# Side-chain swaps in a minibinder against profilin

The target is a profilin from Sar, possibly one domain of a longer protein. Profilins are small actin-binding proteins.

Target sequence: MEGEGLNAKALNDALMKEDEWAKAIIFDQNLNIITHKNCPASVEELRPYLTAFDSRDNTIGAGFELLGEHYDVHRFHPPLVYGRRGDADVGEGISLAKGFSKKANSNIYLLITYELPIISARAVPQQINFFNNHIGELEQAQ

Starting 92-residue minibinder: MTEEEREAARVFAEKVMEHIDGDKLPIDPSDFAQGLFHFLKTNPDARAEDFIEGLAKEVAEFGIRLEINDELREAVRRFDELMAELRRKRRR

Structure prediction before any mutation:
């Protein structure tokens, strides 16, 4: 059975190398938290993210909540949804990616945040590469 | 950042997005504006052109092309002129 799950230690080692991401958390469709970096979120906080790709208007209207902070969602572009909080002094972006892991036989979610001077034009491509290299296949937008 | 400055950056961000091969990765205009003003604030000798050139190099690492043509360079010049005008208006 060891080949049927994601290796949490290997993923954590990889996450720790992404030093431009302030927070990151990887969880599956059953809200099992596989690993995180600076993101000790509860299952209850993560549950809304499971449906983040269901409705553009609902997700943009609701935004994201993470560790007591509210982020506005500005882009709904499956398999990615992203936005930010703050201003030009202390801004922090947030981005959710969804895909499928054959190893885990599950949808997997990667949620990251990034602080200025890092912006989505850099962080989101990094997130895509990380997902494809370490997790599985990003879900195609339909 | 004043409301006029924020709006100028938003308009500029939308123009920059027209010059990205953007189906792969559209830029969030609010994110762009915050990044641009942070860059200019922390690099007082820099211009918006420097930010755009840096951005083009960064996205190219991921196979995303930002085309810096005459149209975009004109947009950069107009943004810099507008920012200089807005700064003069504030001193009055």
């Amino acid at each position: 059975m060891e080949g049927e799950g994601l290796n949490a230690k290997a993923l954590n080692d990889a996450l720790m190398k992404e030093d431009e991401w302030a927070k990151a958390i990887i969880f599956d469709q059953n809200l099992n938290i596989i690993t995180h970096k600076n993101c000790p979120a509860s299952v209850e906080e993560l549950r809304p993210y499971l449906t983040a790709f269901d409705s553009r208007d609902n997700t943009i209207g609701a935004g994201f909540e993470l560790l007591g902070e509210h982020y506005d969602v500005h882009r709904f572009h499956p398999p990615l949804v992203y936005g930010r909080r703050g201003d030009a002094d202390v801004g922090e972006g947030i981005s959710l990616a969804k895909g499928f892991s054959k190893k885990a036989n599950s949808n997997i979610y990667l949620l990251i945040t990034y602080e200025l001077p890092i912006i989505s034009a850099r962080a989101v491509p990094q997130q895509i590469n990380f997902f494809n290299n370490h997790i599985g296949e990003l879900e195609q937008a339909q | 950042m004043t409301e006029e400055e924020r709006e100028a950056a938003r308009v500029f961000a939308e123009k920059v997005m027209e010059h990205i091969d953007g189906d792969k990765l559209p830029i969030d205009p609010s994110d762009f504006a915050q990044g641009l003003f942070h860059f200019l604030k922390t690099n007082p000798d820099a211009r918006a052109e420097d930010f755009i050139e840096g951005l083009a190099k960064e996205v190219a690492e991921f196979g995303i092309r930002l085309e810096i043509n005459d149209e975009l360079r004109e947009a950069v010049r107009r943004f810099d002129e507008l920012m200089a005008e807005l700064r003069r208006k504030r001193r009055r």

The target's site spans strand residues H74, R75, H77, Y82 and R84, loops around A88, D89 and L116 to I119, and a helix from S120 to N129.

Every structure and outcome here is computed by a model, with nothing measured in a lab. Each mutant is compared with the parent sequence, the best design so far. Swaps always name binder residues.

## E58D

Problem: What does E58D, shortening an acid in helix 3, do?

Solution: The mutant ranks about level with the parent sequence. E58 hardly reaches the target's R122, whereas D58 packs against it and forms a salt bridge. An added charge pair need not improve a design.

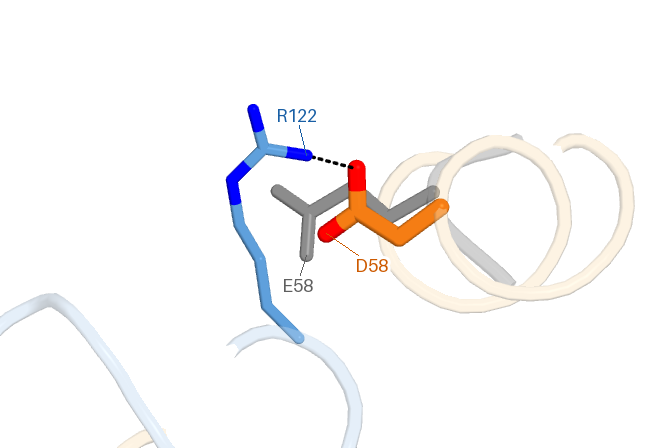
E58D beside the target's R122, with the old side chain gray, the new one orange and target residues blue. Each close-up shows one of several predicted models, with close polar atoms joined by dashes; the text counts only contacts that most of the models share.

## H38Y

Problem: How does H38Y in helix 2 fare?

Solution: The ranking hardly moves. Both rings rest on the target's L116 and P117, suggesting that either covers this nonpolar patch adequately.

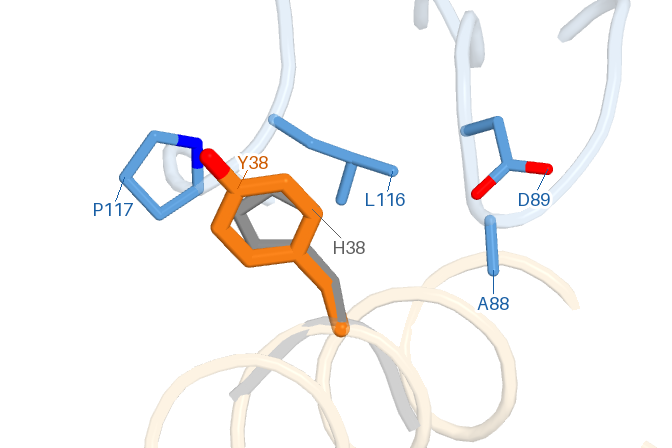
H38Y with the target's A88, D89, L116 and P117.

## F37W and F62Y

Problem: What follows from F37W in helix 2 with F62Y in helix 3?

Solution: By the model, binding is about as likely as before. W37 packs against the target's A88, which F37 only grazes. Y62 keeps the target's P125 and N129 but loses Q126, and the binder's Q34 gives up a backbone hydrogen bond from the target's G86. Neither swap is kept.

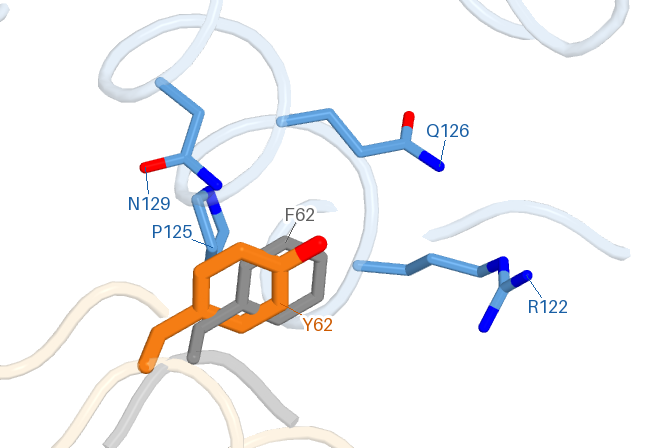
F62Y with the target's R122, P125, Q126 and N129.

## S30I and Q34A

Problem: Do S30I and Q34A, both in helix 2, change the ranking?

Solution: The mutant ranks higher and becomes the parent sequence. I30 lies against the target's H74, which serine scarcely touches. A34 gives up glutamine's hydrogen bonds to the target's R84 and G86, packing instead on R84 and L116. Nonpolar packing may outweigh those bonds, but neither swap can be credited alone.

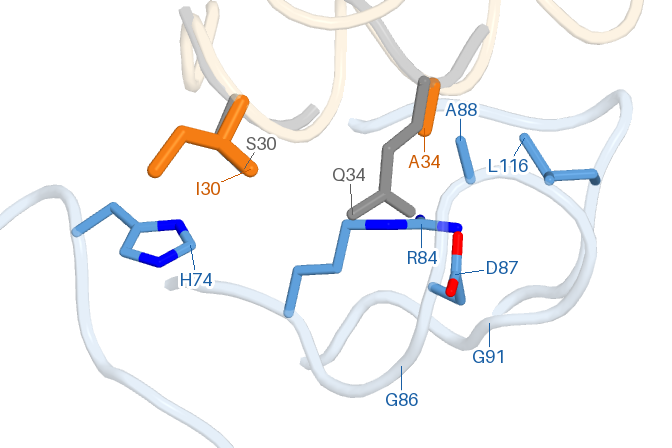
S30I and Q34A with the target's H74, R84, G86, A88 and L116.

## P26W

Problem: What comes of P26W, in the loop before helix 2?

Solution: The mutant holds about the same rank. Tryptophan keeps proline's packing on the target's V124 and P125, adding packing on A121 and a backbone hydrogen bond to Y82. Its backbone still bonds to the target's S120 and A121. The larger ring fits without evident benefit.

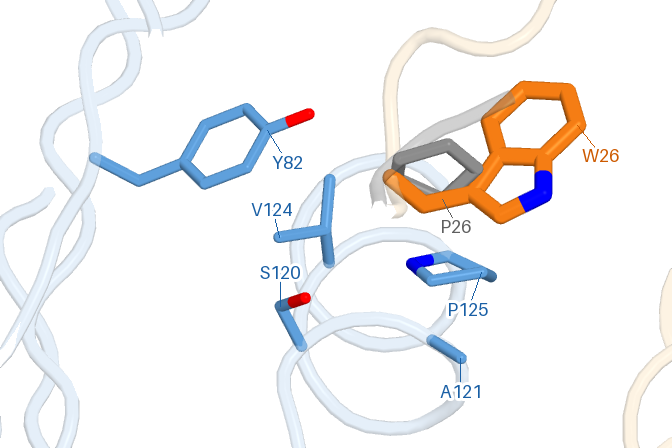
P26W with the target's Y82, S120, A121, V124 and P125.

## I27L

Problem: How does I27L in the same loop compare?

Solution: It roughly ties with the parent sequence, so I27 stays. The backbone keeps its hydrogen bond to the target's R75 and adds one to Y82, while the binder's F62 trades the target's N129 for R122.

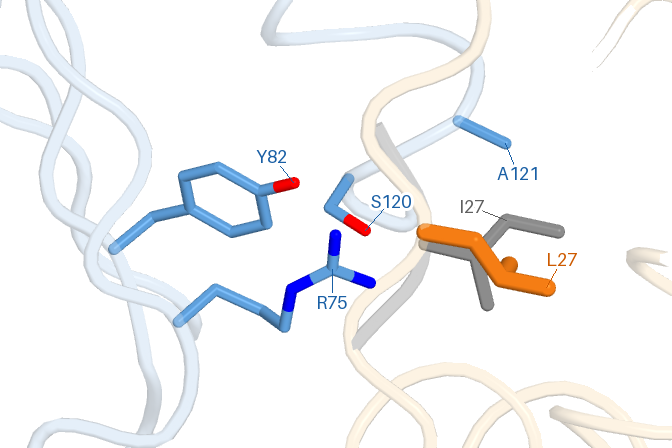
I27L with the target's R75, Y82, S120 and A121.

## P26Q and A34F

Problem: What happens with P26Q in the loop and A34F in helix 2?

Solution: This mutant is less likely to bind, by the model. Q26 turns to the target's H77 and Y82, abandoning proline's packing on V124 and P125 and its backbone bonds to S120 and A121. F34 spreads over the target's R84 and G86 to A88 but leaves L116. Either the loop's shift or the added bulk could be responsible.

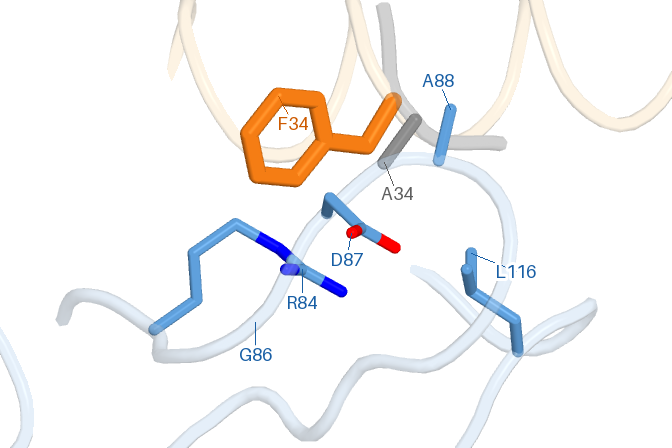
A34F with the target's R84, G86, D87, A88 and L116.

## F37H and E58D

Problem: What about F37H in helix 2 alongside E58D in helix 3?

Solution: The rank is essentially unchanged. H37 hydrogen-bonds to the target's D89, which F37 only brushes. E58 already pairs with the target's R122 in this parent sequence, and D58 does likewise, so either acid seems to serve.

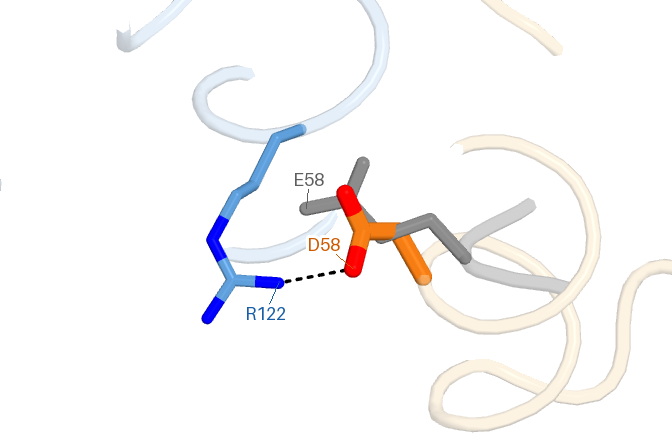
E58D with the target's R122.

## D31E

Problem: What does D31E, lengthening an acid in helix 2, do?

Solution: The mutant ranks far lower. Yet glutamate keeps aspartate's salt bridge to the target's R84, its packing on I119 and its hydrogen bond to the S120 backbone. The contacts do not explain the drop, though the extra methylene may crowd the site.

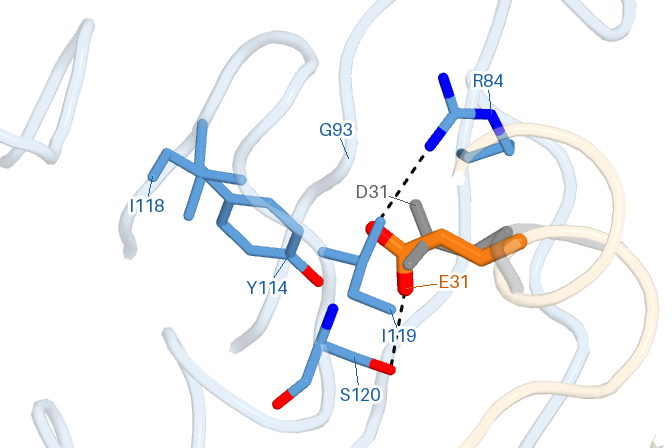
D31E with the target's R84, I119 and S120.

## D31W and V59T

Problem: How do D31W in helix 2 and V59T in helix 3 fare together?

Solution: By the model, binding becomes far less likely, and no reliable complex emerges. Tryptophan replaces a small acid lodged against the target's R84 and I119, while threonine adds polarity near the target's A121. Crowding at 31 is plausible, but the swaps are not separated.

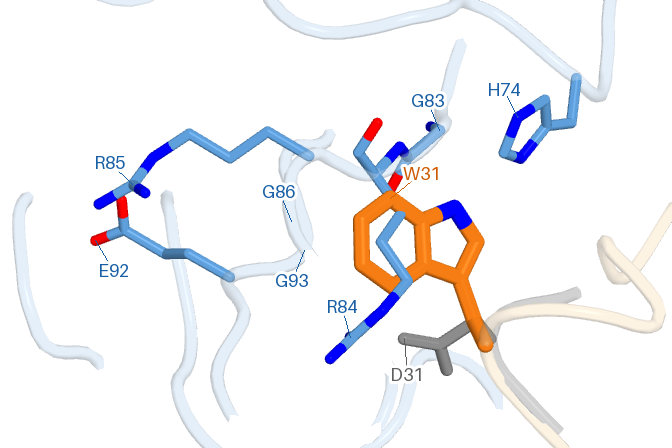
D31W, laid onto the earlier design's pose, with the target's H74, R84, E92 and G93.

## D28G

Problem: What follows when D28G removes a loop side chain?

Solution: The mutant keeps roughly its parent's rank. Aspartate hydrogen-bonds to the target's H74 and packs on H74 and Y82, while glycine merely skims R75. Those contacts appear dispensable, but the swap gains nothing and D28 stays.

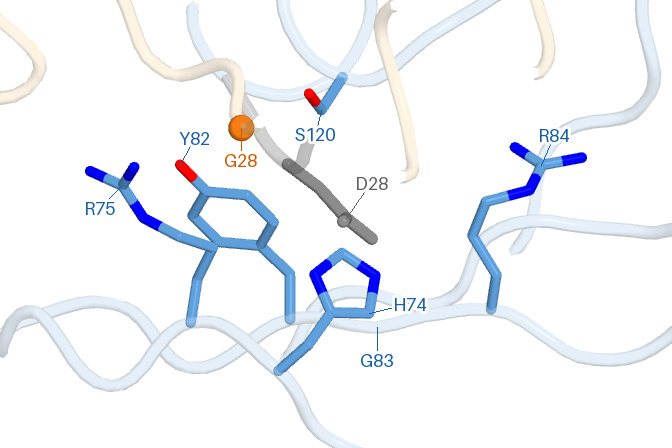
D28G with the target's H74, R75, Y82 and S120.

## D31Q

Problem: How does a neutral amide, D31Q, do in helix 2?

Solution: It ranks far below the parent sequence. Glutamine still packs on the target's R84 and I119, but loses the salt bridge and bonds to the backbone of I118 instead of S120. Since glutamate keeps the charge and also falls, their shared length is the likelier problem.

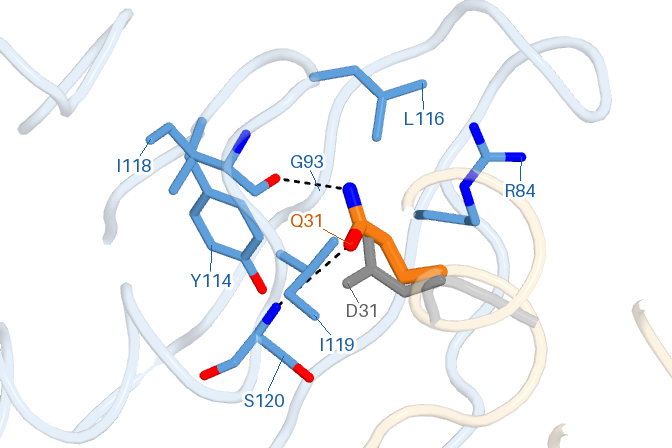
D31Q with the target's R84, I118, I119 and S120.

## D31S

Problem: And D31S, a small hydroxyl at that position?

Solution: The model finds this mutant more likely to bind, and it becomes the parent sequence. Serine only lightly touches the target's R84, I119 and S120, with no salt bridge. Elsewhere, the binder's G22 backbone bonds to the target's R75, and the binder's P26 and I64 gain packing on the target's Y82 and P125, respectively. A smaller residue may let the surrounding surfaces settle together, which also fits the results with longer side chains.

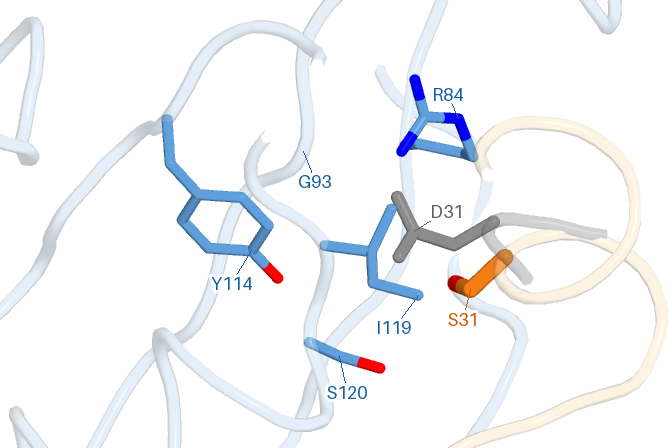
D31S with the target's R84, I119 and S120.

## I30L and E61L

Problem: What results from I30L in helix 2 with E61L in helix 3?

Solution: The mutant ranks far lower, with no dependable pose. In the parent sequence, I30 packs on the target's H74 and R84, and E61 forms a salt bridge with the target's R122. Leucine changes the shape at 30 and removes the charge at 61, and either could matter.

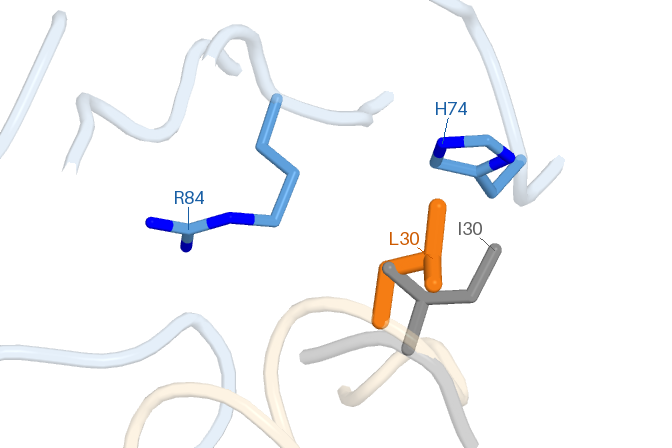
I30L with the target's H74 and R84.

## L25A

Problem: What does trimming a loop residue with L25A do?

Solution: Binding is much less likely, by the model. Leucine packs on the target's A121, whereas alanine only grazes R75 and Y82. The binder's G22 and P26 also lose their holds on the target's R75 and Y82, so leucine probably helps seat the whole loop.

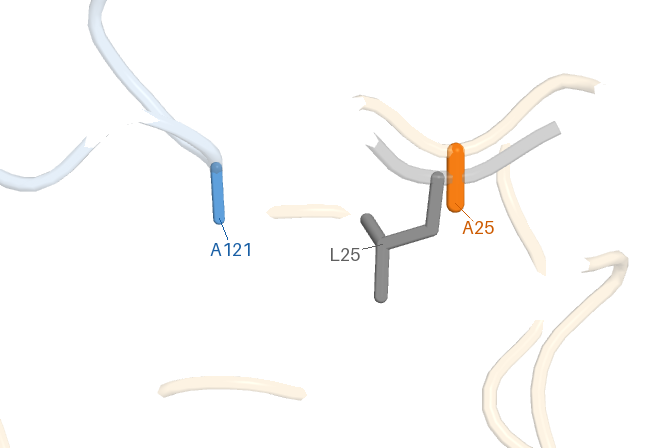
L25A with the target's A121.

## L55E

Problem: How does L55E, adding a charge to helix 3, fare?

Solution: The mutant falls far down the ranking. Both residues make only glancing contact with the target's A121, and glutamate also brushes I119, so direct contacts explain little. A carboxylate may be costly in these nonpolar surroundings, or may unsettle the binder's own core.

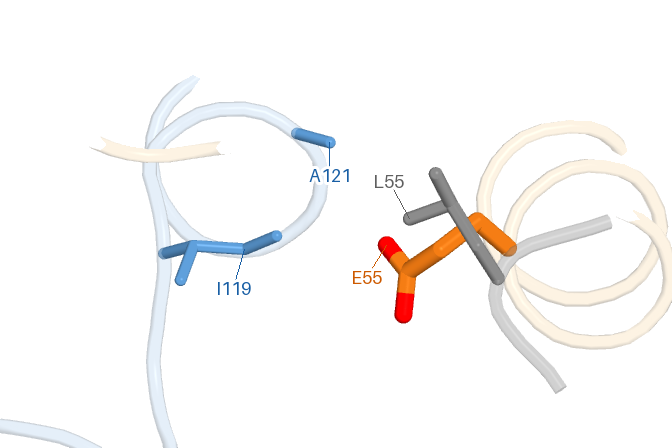
L55E with the target's I119 and A121.

## F62W

Problem: What is the effect of F62W in helix 3?

Solution: The mutant ranks lower. Tryptophan keeps the target's P125 and Q126 and adds N129, but its neighbours lose out. The binder's V59 leaves the target's A121, the binder's I64 leaves P125, and the binder's E61 loses its salt bridge to R122. The larger ring may prop the helices apart.

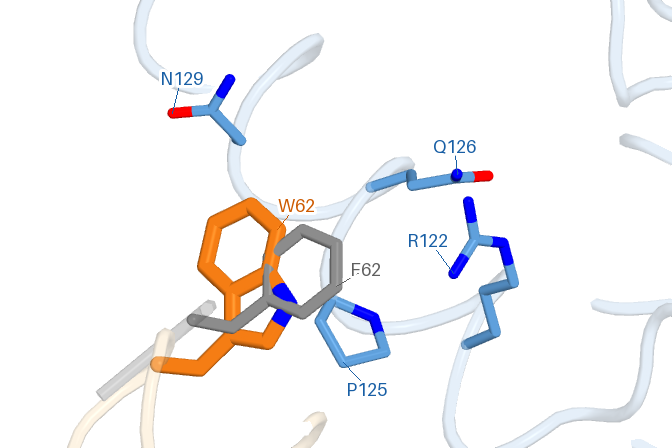
F62W with the target's R122, P125, Q126 and N129.

## G35F

Problem: What happens when G35F puts a ring on helix 2?

Solution: The model rates binding far less likely and cannot place the binder with confidence. Glycine sits just beside the target's L116 and I119, where there is probably no room for phenylalanine.

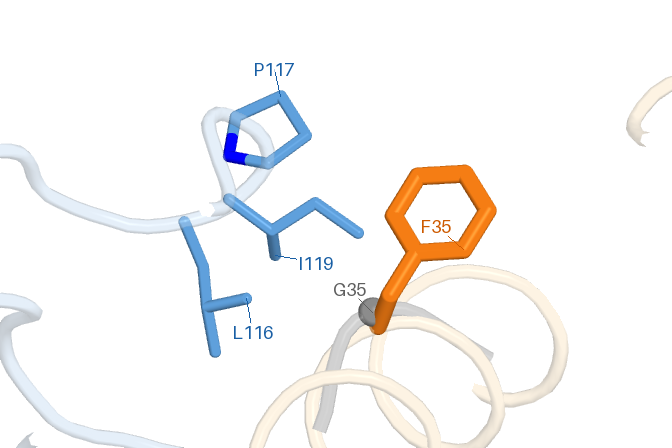
G35F with the target's L116, P117 and I119.

## I27L with S31 present

Problem: How does the loop swap I27L fare in the current parent sequence?

Solution: The mutant ranks higher and is kept. Residue 27 loses its packing on the target's A121, but its backbone now hydrogen-bonds to R75 as well as Y82. Leucine's later branch point may ease that backbone geometry. The same swap is neutral alongside D31, so its value seems to depend on context.

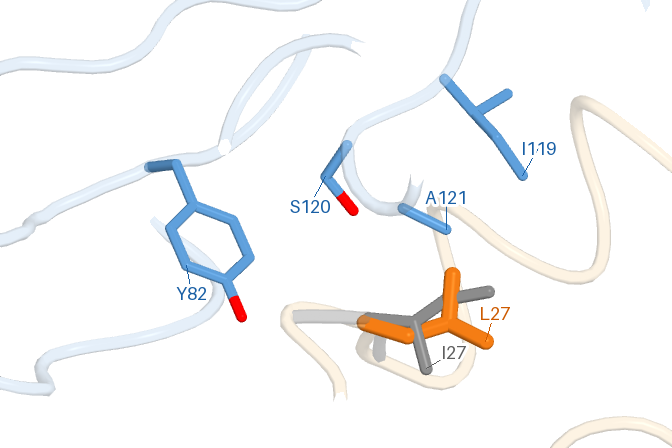
I27L with the target's Y82, I119, S120 and A121.

## What this target wants

The best design carries I27L, S30I, D31S and Q34A. It ranks far higher than the start, and its predicted interface is confident.

Final sequence: MTEEEREAARVFAEKVMEHIDGDKLPLDPISFAAGLFHFLKTNPDARAEDFIEGLAKEVAEFGIRLEINDELREAVRRFDELMAELRRKRRR

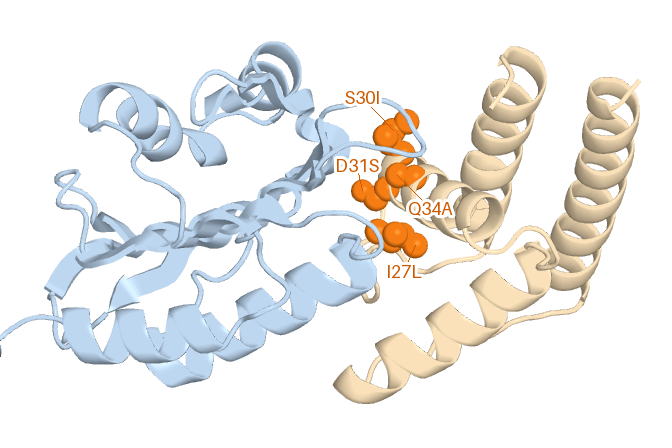
The whole final complex, with the target pale blue, the binder pale orange and the changed side chains as orange spheres.

The predictions favor a well-seated binder loop. Leucine at 25 and a ring at 26 cover the target's A121, V124 and P125, while the backbone around L27 bonds to the target's R75 and Y82.

On binder helix 2, they favor small residues facing the target's R84, L116 and I119: serine at 31 and glycine at 35. Isoleucine at 30 and alanine at 34 are supported as a pair. Histidine or tyrosine at 38 covers the target's L116 and P117, and the binder's R6 and K41 pair with the target's D89.

On binder helix 3, they favor leucine at 55 and phenylalanine at 62, the latter against the target's P125 and Q126. Either acid at 58 can meet the target's R122.

The predictions argue against long side chains at binder position 31, bulk at 35, trimming 25, an acid at 55 and tryptophan at 62. Overall, fit appears to count for more than added salt bridges.